The target is RNA polymerase subunit sigma-70 from Bacillales.

Target sequence: MKINEHNFIKYLQGGKENALDYVIDHYLPLIKGVVLKILGPLDINDIIKECCNDILLSIWKNAKKFNGDAADFQKWVCVIAKYKAIDYYRMVIKKKESPSLDIELTPSDSLKYESTYLEEQENIQAIISTLKPVDQKIFIMRYLLDFDTEEIAHQLQMTKSAIDNRLYHGRKKLKKDLGGMPIEKSV

Starting minibinder sequence: GLSPEEQKAAERRANLQWLAYLKGVLAKLKEQLAYQERLDRENEAELKKGNKAAYRPYWRAFILISAIKERIRYAQIYIARTKGKL

In silico complex, binder last:
Amino acid sequence: MKINEHNFIKYLQGGKENALDYVIDHYLPLIKGVVLKILGPLDINDIIKECCNDILLSIWKNAKKFNGDAADFQKWVCVIAKYKAIDYYRMVIKKKESPSLDIELTPSDSLKYESTYLEEQENIQAIISTLKPVDQKIFIMRYLLDFDTEEIAHQLQMTKSAIDNRLYHGRKKLKKDLGGMPIEKSV
Amino acid sequence: GLSPEEQKAAERRANLQWLAYLKGVLAKLKEQLAYQERLDRENEAELKKGNKAAYRPYWRAFILISAIKERIRYAQIYIARTKGKL
Repeated sequence: MKINEHNFIKYLQGGKENALDYVIDHYLPLIKGVVLKILGPLDINDIIKECCNDILLSIWKNAKKFNGDAADFQKWVCVIAKYKAIDYYRMVIKKKESPSLDIELTPSDSLKYESTYLEEQENIQAIISTLKPVDQKIFIMRYLLDFDTEEIAHQLQMTKSAIDNRLYHGRKKLKKDLGGMPIEKSV
Repeated sequence: GLSPEEQKAAERRANLQWLAYLKGVLAKLKEQLAYQERLDRENEAELKKGNKAAYRPYWRAFILISAIKERIRYAQIYIARTKGKL
């Protein structure tokens, strides 16, 4: 199957490595541009490569949460890249205890979508611990170990429908606890 | 319903089952990691030879290695937590 502008998101959400190739080819230059603007002044070897890798990894891991078309995807990628690069910047400045760079790194209103995908991922272990034991296993398998619902259903000897239902209700509970749903508004 | 002793036995059995599952997942992830690390070395060697066609496979392997390592870390964390419940 040839990956193109109209289908790459679907295949990426399906975990197809060919879709990752498409993202690398069409979005890595954009990602590098965002990262270079923020981290370039620090002049640290390999930090840009490491940050770009983390951004691409975040896109890969969180693709299933994305909703929208290719234009929305580009905006979502930029938000992830900005947040990751700012996190890297902060880690470097904190270690050096030197004066921070005098640049404006705040998200603009034009993005509207403060991507909480990164924040949700960093907090997910603590949030999973608040669920019932069976739901903890389902969420660990689904979101931390990256198994699809068919495999989870097989392993837990439940129907796929039961797994989907528990995931749906658990996600709604967790989204209430996180105070909103900015991820569902990808534009 | 179940007595407190029967409840503890059921919980222990479930935790042992979960632990066995997680150890199996970890073993499979380590196999996947070894495979991707071999591909990474092959792609890096081709890039050093000047084969620009290896650029895309290099980044793909790099990203997938990172993803597998993260899954390994989570498997290890929950193996330890499940052992602590026993």

All structures and binding outcomes here are predicted by computer, not measured.

In round 1, introducing Tyr78→Phe into the binder's second helix is predicted to lower binding sharply. Tyr78 rests against target Ile140 and Leu144, whereas the mutant cannot be placed on the target with confidence. Phenylalanine keeps the ring and lacks only the hydroxyl, which suggests that this group matters, although the contacts do not show why. The starting design remains the current lead.

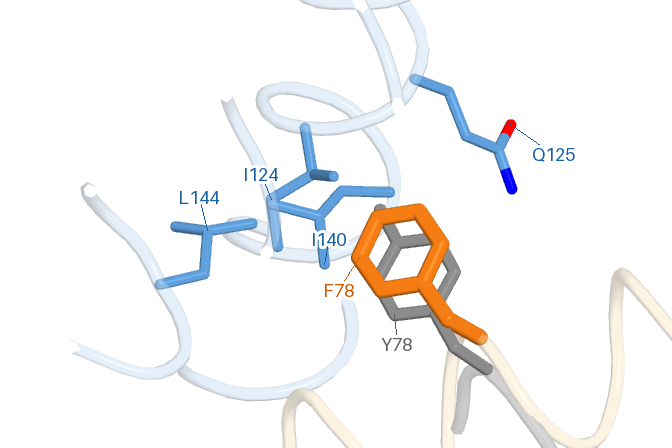
Tyr78→Phe, with the old side chain in gray, the new one in orange, and target Ile124, Gln125, Ile140 and Leu144 in blue. The close-ups each come from a single predicted structure, whose polar contacts are dashed; only those that persist from model to model count as bonds in the text.

With Tyr55→Leu and Arg56→Phe in place for round 2, the binder is expected to bind far worse. In the current lead, Tyr55 only grazes target Leu28 and Lys32, while Arg56 lies against target Asp21 and forms a salt bridge with Asp25. The mutant has no reliable bound arrangement. Facing an acidic patch with an uncharged ring is a likely cost, but the two mutations are not tested separately.

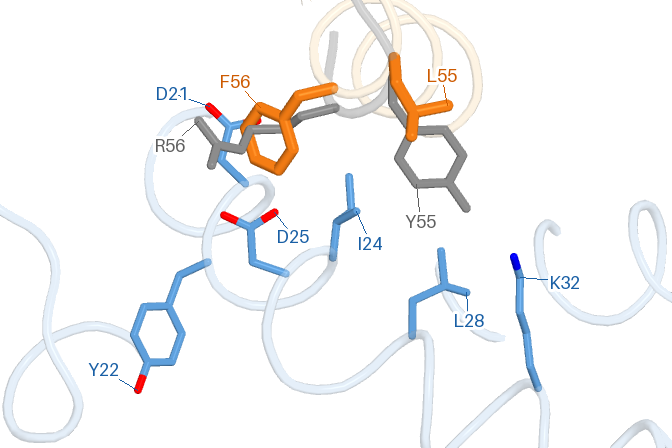
Tyr55→Leu and Arg56→Phe, overlaid on the earlier design's pose, with target Asp21, Asp25, Leu28 and Lys32.

Introduce Ile77→Asn, as round 3 does, and what you get is a decline in predicted binding. Ile77 scarcely reaches target Gln125, so direct contact does little to explain why the mutant's docking becomes uncertain. Asparagine is a poor helix former and may unsettle the binder's second helix.

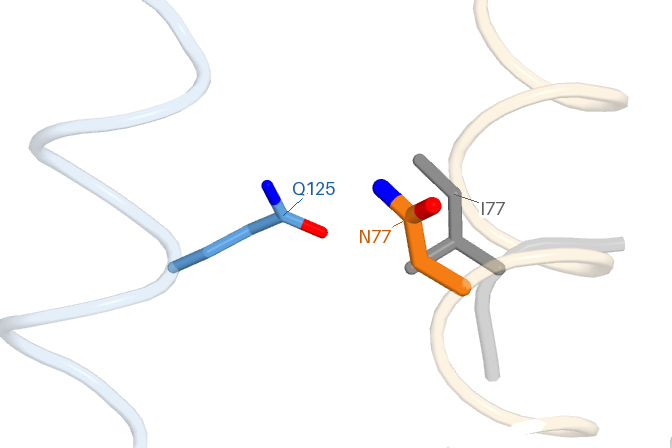
Ile77→Asn beside target Gln125.

Round 4 combines Ile63→Met and Arg71→Ile; modelled binding is greatly diminished. Ile63 sits among the target's hydrophobic Leu20, Ile24 and Leu56, and Arg71 leans on target Leu145 and hydrogen-bonds to its backbone. No convincing complex emerges for the mutant. An isoleucine side chain cannot make that hydrogen bond, and the longer methionine may fit poorly, so either could be responsible.

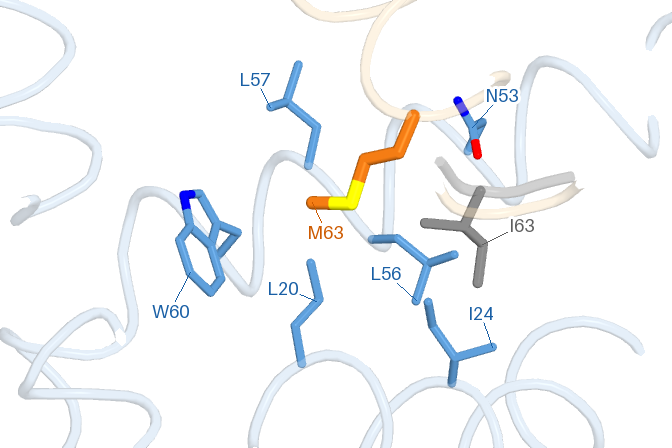
Ile63→Met among target Leu20, Ile24, Leu56, Leu57 and Trp60.

On the prediction for round 5, Arg81→Ile would make binding stronger. Near the end of the second helix, Arg81 only brushes target Gln125, while Ile81 settles against it. A compact nonpolar side chain may cover the carbon portion of that glutamine more steadily than a long, flexible, charged one. This variant becomes the current lead.

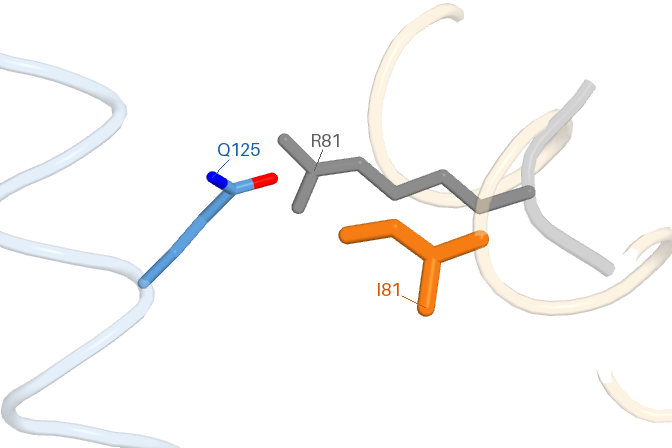
Arg81→Ile beside target Gln125.

Within the binder, round 6's Trp18→Phe and Ser66→Tyr greatly decrease predicted affinity. Trp18, on the first helix, covers target Lys137, Ile140 and Met141. Ser66, on the second, hydrogen-bonds to target Asn53 and touches Leu57. The mutant finds no dependable position, perhaps because one mutation shrinks a broad contact, because the other crowds a tight site, or both.

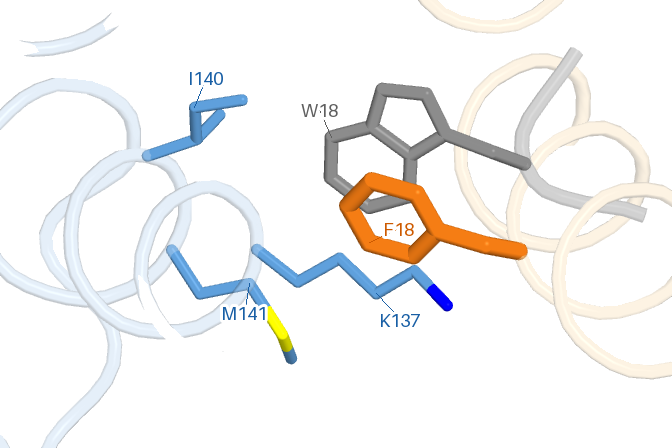
Trp18→Phe with target Lys137, Ile140 and Met141.

Introducing Ser66→Ala and Arg73→Met in round 7 is predicted to lower binding. Met73 rests on target Tyr117, where Arg73 only skimmed Tyr117 and Gln121. However, Ala66 keeps neither the hydrogen bond to target Asn53 nor the contact with Leu57, and binder Leu64 parts from target Trp60. These losses seem to outweigh the new contact, though neither mutation is isolated.

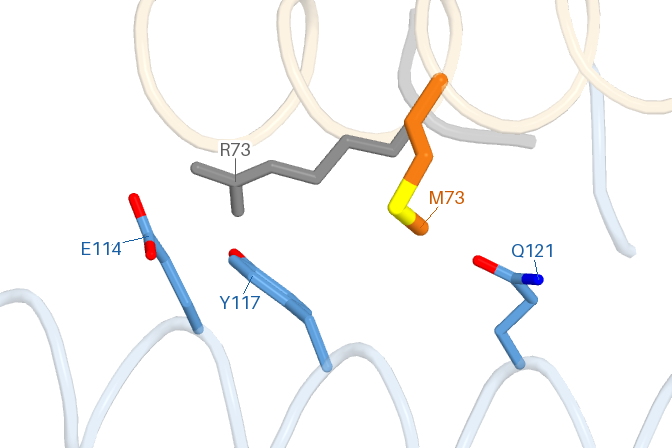
Arg73→Met with target Glu114, Tyr117 and Gln121.

With Phe62→His and Ile81→Trp in place for round 8, the binder is expected to bind much worse. In the current lead, Phe62 lies across target Lys49 and Asn53, and Ile81 meets target Gln125. The mutant's placement is too uncertain for contacts to be read. Tryptophan may be too bulky where isoleucine fits, but histidine could also contribute.

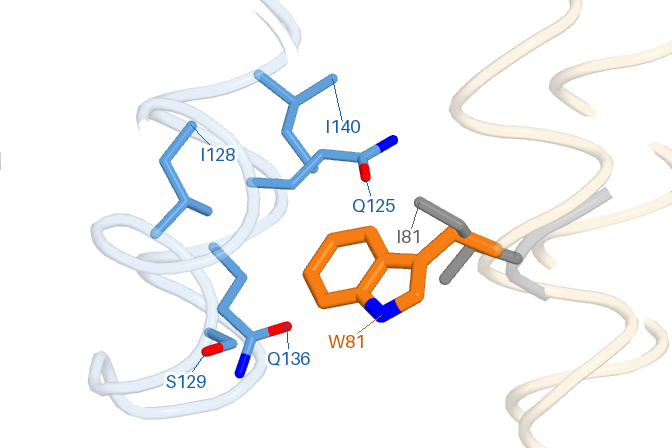
Ile81→Trp with target Gln125, Ile128, Ser129, Gln136 and Ile140.

Introduce Tyr21→Phe and Arg71→Lys in round 9, and you get an improvement in predicted binding. Phe21 keeps tyrosine's contacts with target Met141 and Gln155 and adds Phe147, a natural partner for a nonpolar ring. Lys71 stays against target Leu145 but trades arginine's backbone hydrogen bond for a salt bridge with target Asp146. Either gain could explain the result, and both mutations join Ile81 in the current lead.

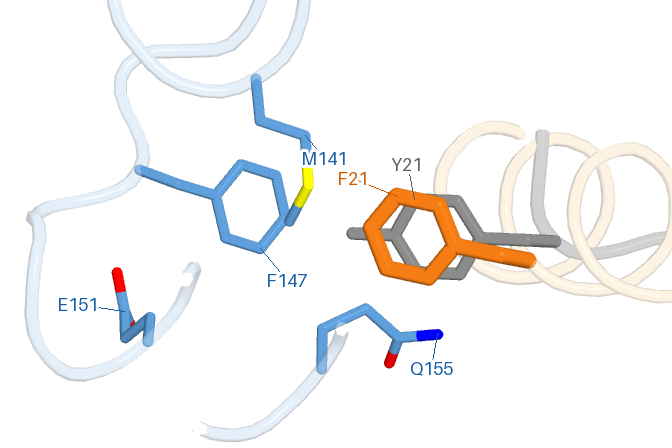
Tyr21→Phe with target Met141, Phe147, Glu151 and Gln155.

Round 10 pairs Tyr58→Phe with Phe62→Lys; modelled binding is roughly preserved. Phe58 loses tyrosine's hydrogen bond and steady contact with target Lys49. Lys62 merely grazes target Asn53, whereas Phe62 covered both that residue and Lys49. These contacts appear dispensable in this combination, but nothing is gained, so the current lead stands.

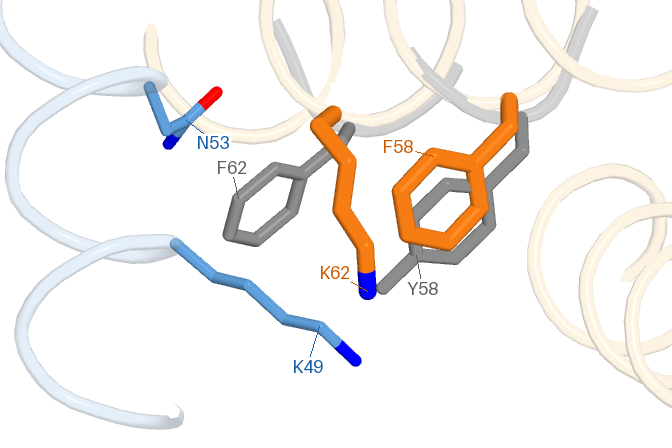
Tyr58→Phe and Phe62→Lys with target Lys49 and Asn53.

On the prediction for round 11, Lys71→Phe would make binding far weaker. Lys71 touches target Leu145 and pairs with Asp146, and with phenylalanine the complex is no longer well defined. A rigid, uncharged ring cannot supply lysine's salt bridge or arginine's hydrogen bond. The site seems to prefer a flexible, positive side chain, which also fits the isoleucine variant in round 4.

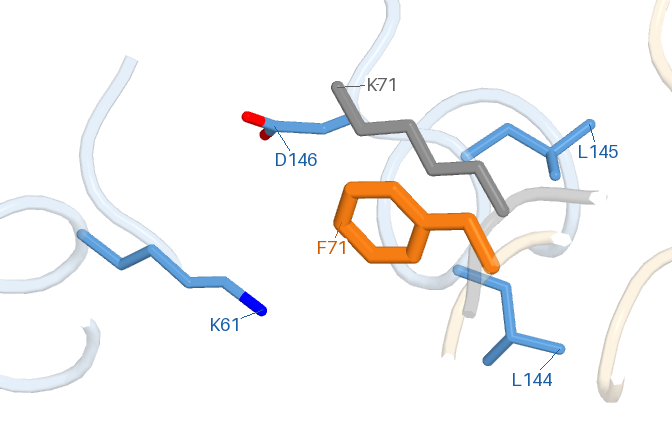
Lys71→Phe with target Lys61, Leu144, Leu145 and Asp146.

Round 12's Ile63→Val does not appreciably alter the binder's predicted affinity. Valine, one carbon smaller, keeps target Leu20 and Leu56 but lets go of Ile24 and Leu57, and binder Ser66 also loses target Leu57. A new backbone hydrogen bond from Val63 to target Asn53 may offset the reduced packing. The current lead keeps Ile63.

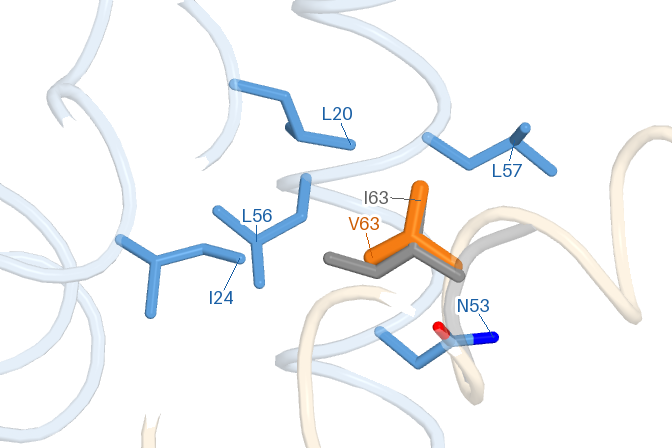
Ile63→Val among target Leu20, Ile24, Asn53, Leu56 and Leu57.

Introducing Ala75→Val in round 13 is predicted to leave binding about the same. Ala75 hardly reaches target Leu145, and the larger valine closes the gap. An added hydrophobic contact need not improve a design, and this one is not carried forward.

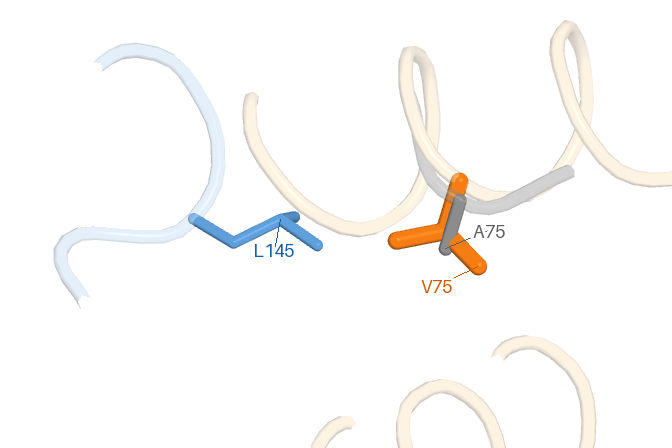
Ala75→Val beside target Leu145.

With Phe62→Asn and Ile63→Val in place for round 14, the binder is expected to bind far better. Asn62 replaces the ring's packing against target Lys49 and Asn53 with a hydrogen bond to Lys49. Val63 keeps target Leu20, Leu56 and Leu57, adds Trp60, and makes a backbone hydrogen bond to Asn53. It gives up target Ile24, which binder Arg56 now reaches.

Because valine alone changes little in round 12, the gain appears to need Asn62, although whether asparagine would help without valine is untested. Two smaller neighbours may let the helix seat more snugly. Both mutations enter the current lead.

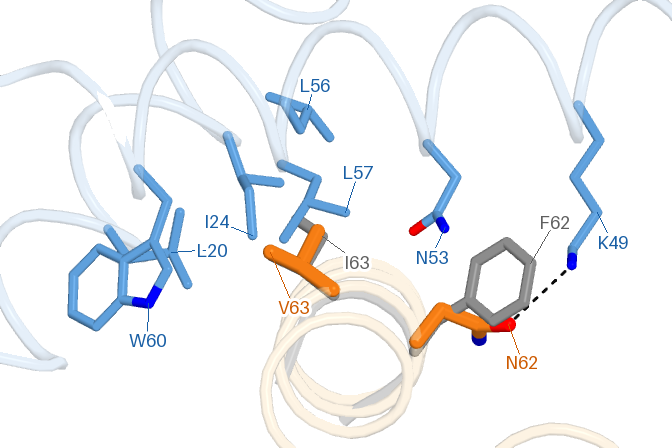
Phe62→Asn and Ile63→Val with target Leu20, Lys49, Asn53, Leu56, Leu57 and Trp60.

Introduce Tyr74→His in round 15, and you get no real shift in predicted binding. Histidine keeps tyrosine's contact with target Leu144 and adds a hydrogen bond to Gln121, while binder Lys71 slips off target Leu145. The gain and loss may cancel, and the current lead retains Tyr74.

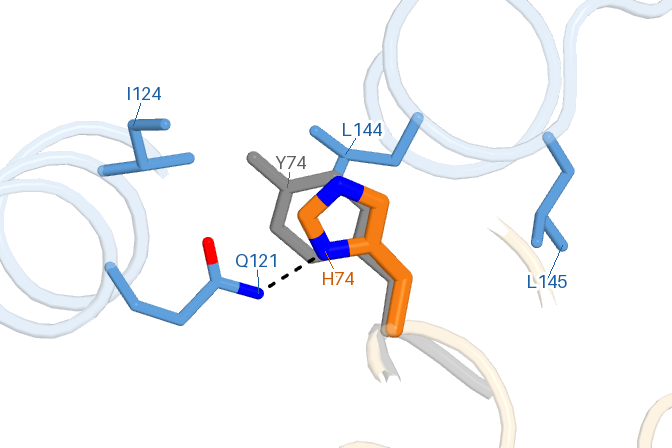
Tyr74→His with target Gln121, Ile124, Leu144 and Leu145.

Round 16 makes Val63→Leu; modelled binding is sharply diminished. Leucine still meets target Leu20, Leu56 and Leu57, but loses Trp60 and the backbone hydrogen bond to Asn53. Farther off, binder Tyr55 loses its packing on target Leu28 and its hydrogen bond to Lys32, and binder Arg56 leaves target Ile24.

A new salt bridge from binder Asp40 to target Lys49 and a contact from binder Asn62 to target Asn53 apparently fail to compensate. Valine and isoleucine both branch next to the backbone, whereas leucine branches farther out, so its shape may displace the helix. Val63 stays.

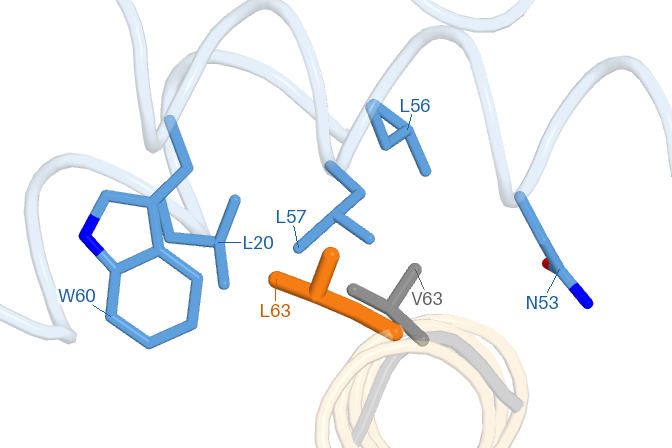
Val63→Leu among target Leu20, Asn53, Leu56, Leu57 and Trp60.

On the prediction for round 17, Tyr55→Gln and Trp59→Met would make binding weaker. Trp59 spans target Ile24, Leu28, Lys49, Cys52, Asn53 and Leu56, of which methionine keeps only Ile24 and Leu28. Gln55 just skims target Leu28 and Lys32, where tyrosine supplied packing and a hydrogen bond. Lost aromatic surface is a likely cause, though each mutation's share is unknown.

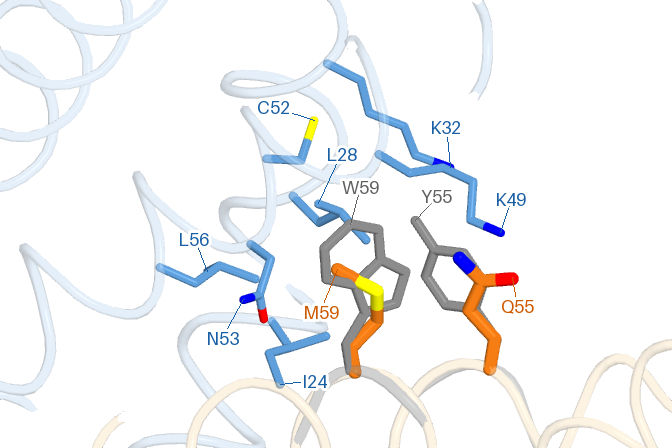
Tyr55→Gln and Trp59→Met with target Ile24, Leu28, Lys32, Lys49, Cys52, Asn53 and Leu56.

Within the binder's first helix, round 18's Ala14→Thr leaves predicted affinity essentially unaltered. Both side chains make only glancing contact with target Lys137, so the position probably lies too near the rim for this small change to count. The current lead keeps Ala14.

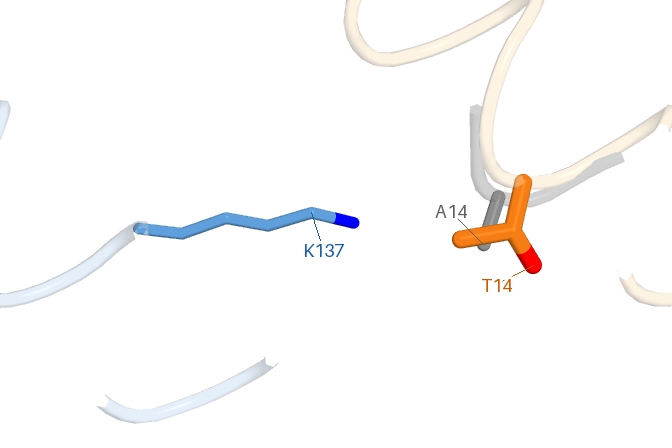
Ala14→Thr beside target Lys137.

The best design overall is the one from round 14, predicted to bind far better than the start. It carries Tyr21→Phe, Phe62→Asn, Ile63→Val, Arg71→Lys and Arg81→Ile.

Final sequence: GLSPEEQKAAERRANLQWLAFLKGVLAKLKEQLAYQERLDRENEAELKKGNKAAYRPYWRANVLISAIKEKIRYAQIYIAITKGKL

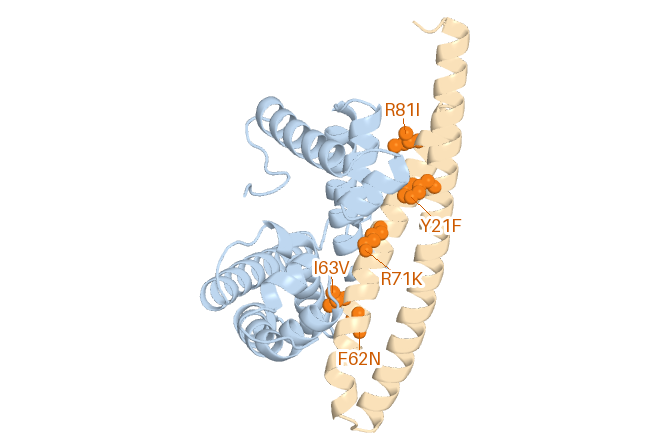
The whole final complex, with the target in pale blue, the binder in pale orange and the side chains that differ from the start as orange spheres.

The predictions favor a binder that covers two hydrophobic regions of this target. Around target Leu20, Ile24, Leu28 and Leu56, they favor the binder's broad Trp59 and Tyr55, with a compact, beta-branched residue at 63, best as Val63 beside Asn62. Around target Ile140, Met141, Leu144 and Phe147, they favor the binder's aromatic Trp18, Phe21 and Tyr78, with Ile81 nearby against target Gln125.

Polar partners surround these regions in the best model. Binder Arg56 and Arg60 face the acidic patch at target Asp21 and Asp25, binder Glu70 pairs with target Lys61, and binder Lys71 pairs with target Asp146. The binder's small Asn62 and Ser66 hydrogen-bond to target Lys49 and Asn53, respectively.

The clearest mutations to avoid, on these predictions, are phenylalanine at binder position 71 or 78, leucine at 63 and asparagine at 77. Replacing binder Trp18, Tyr55, Arg56, Trp59 or Ser66, or putting tryptophan at 81, also looks unfavorable, although that evidence comes only from paired mutations.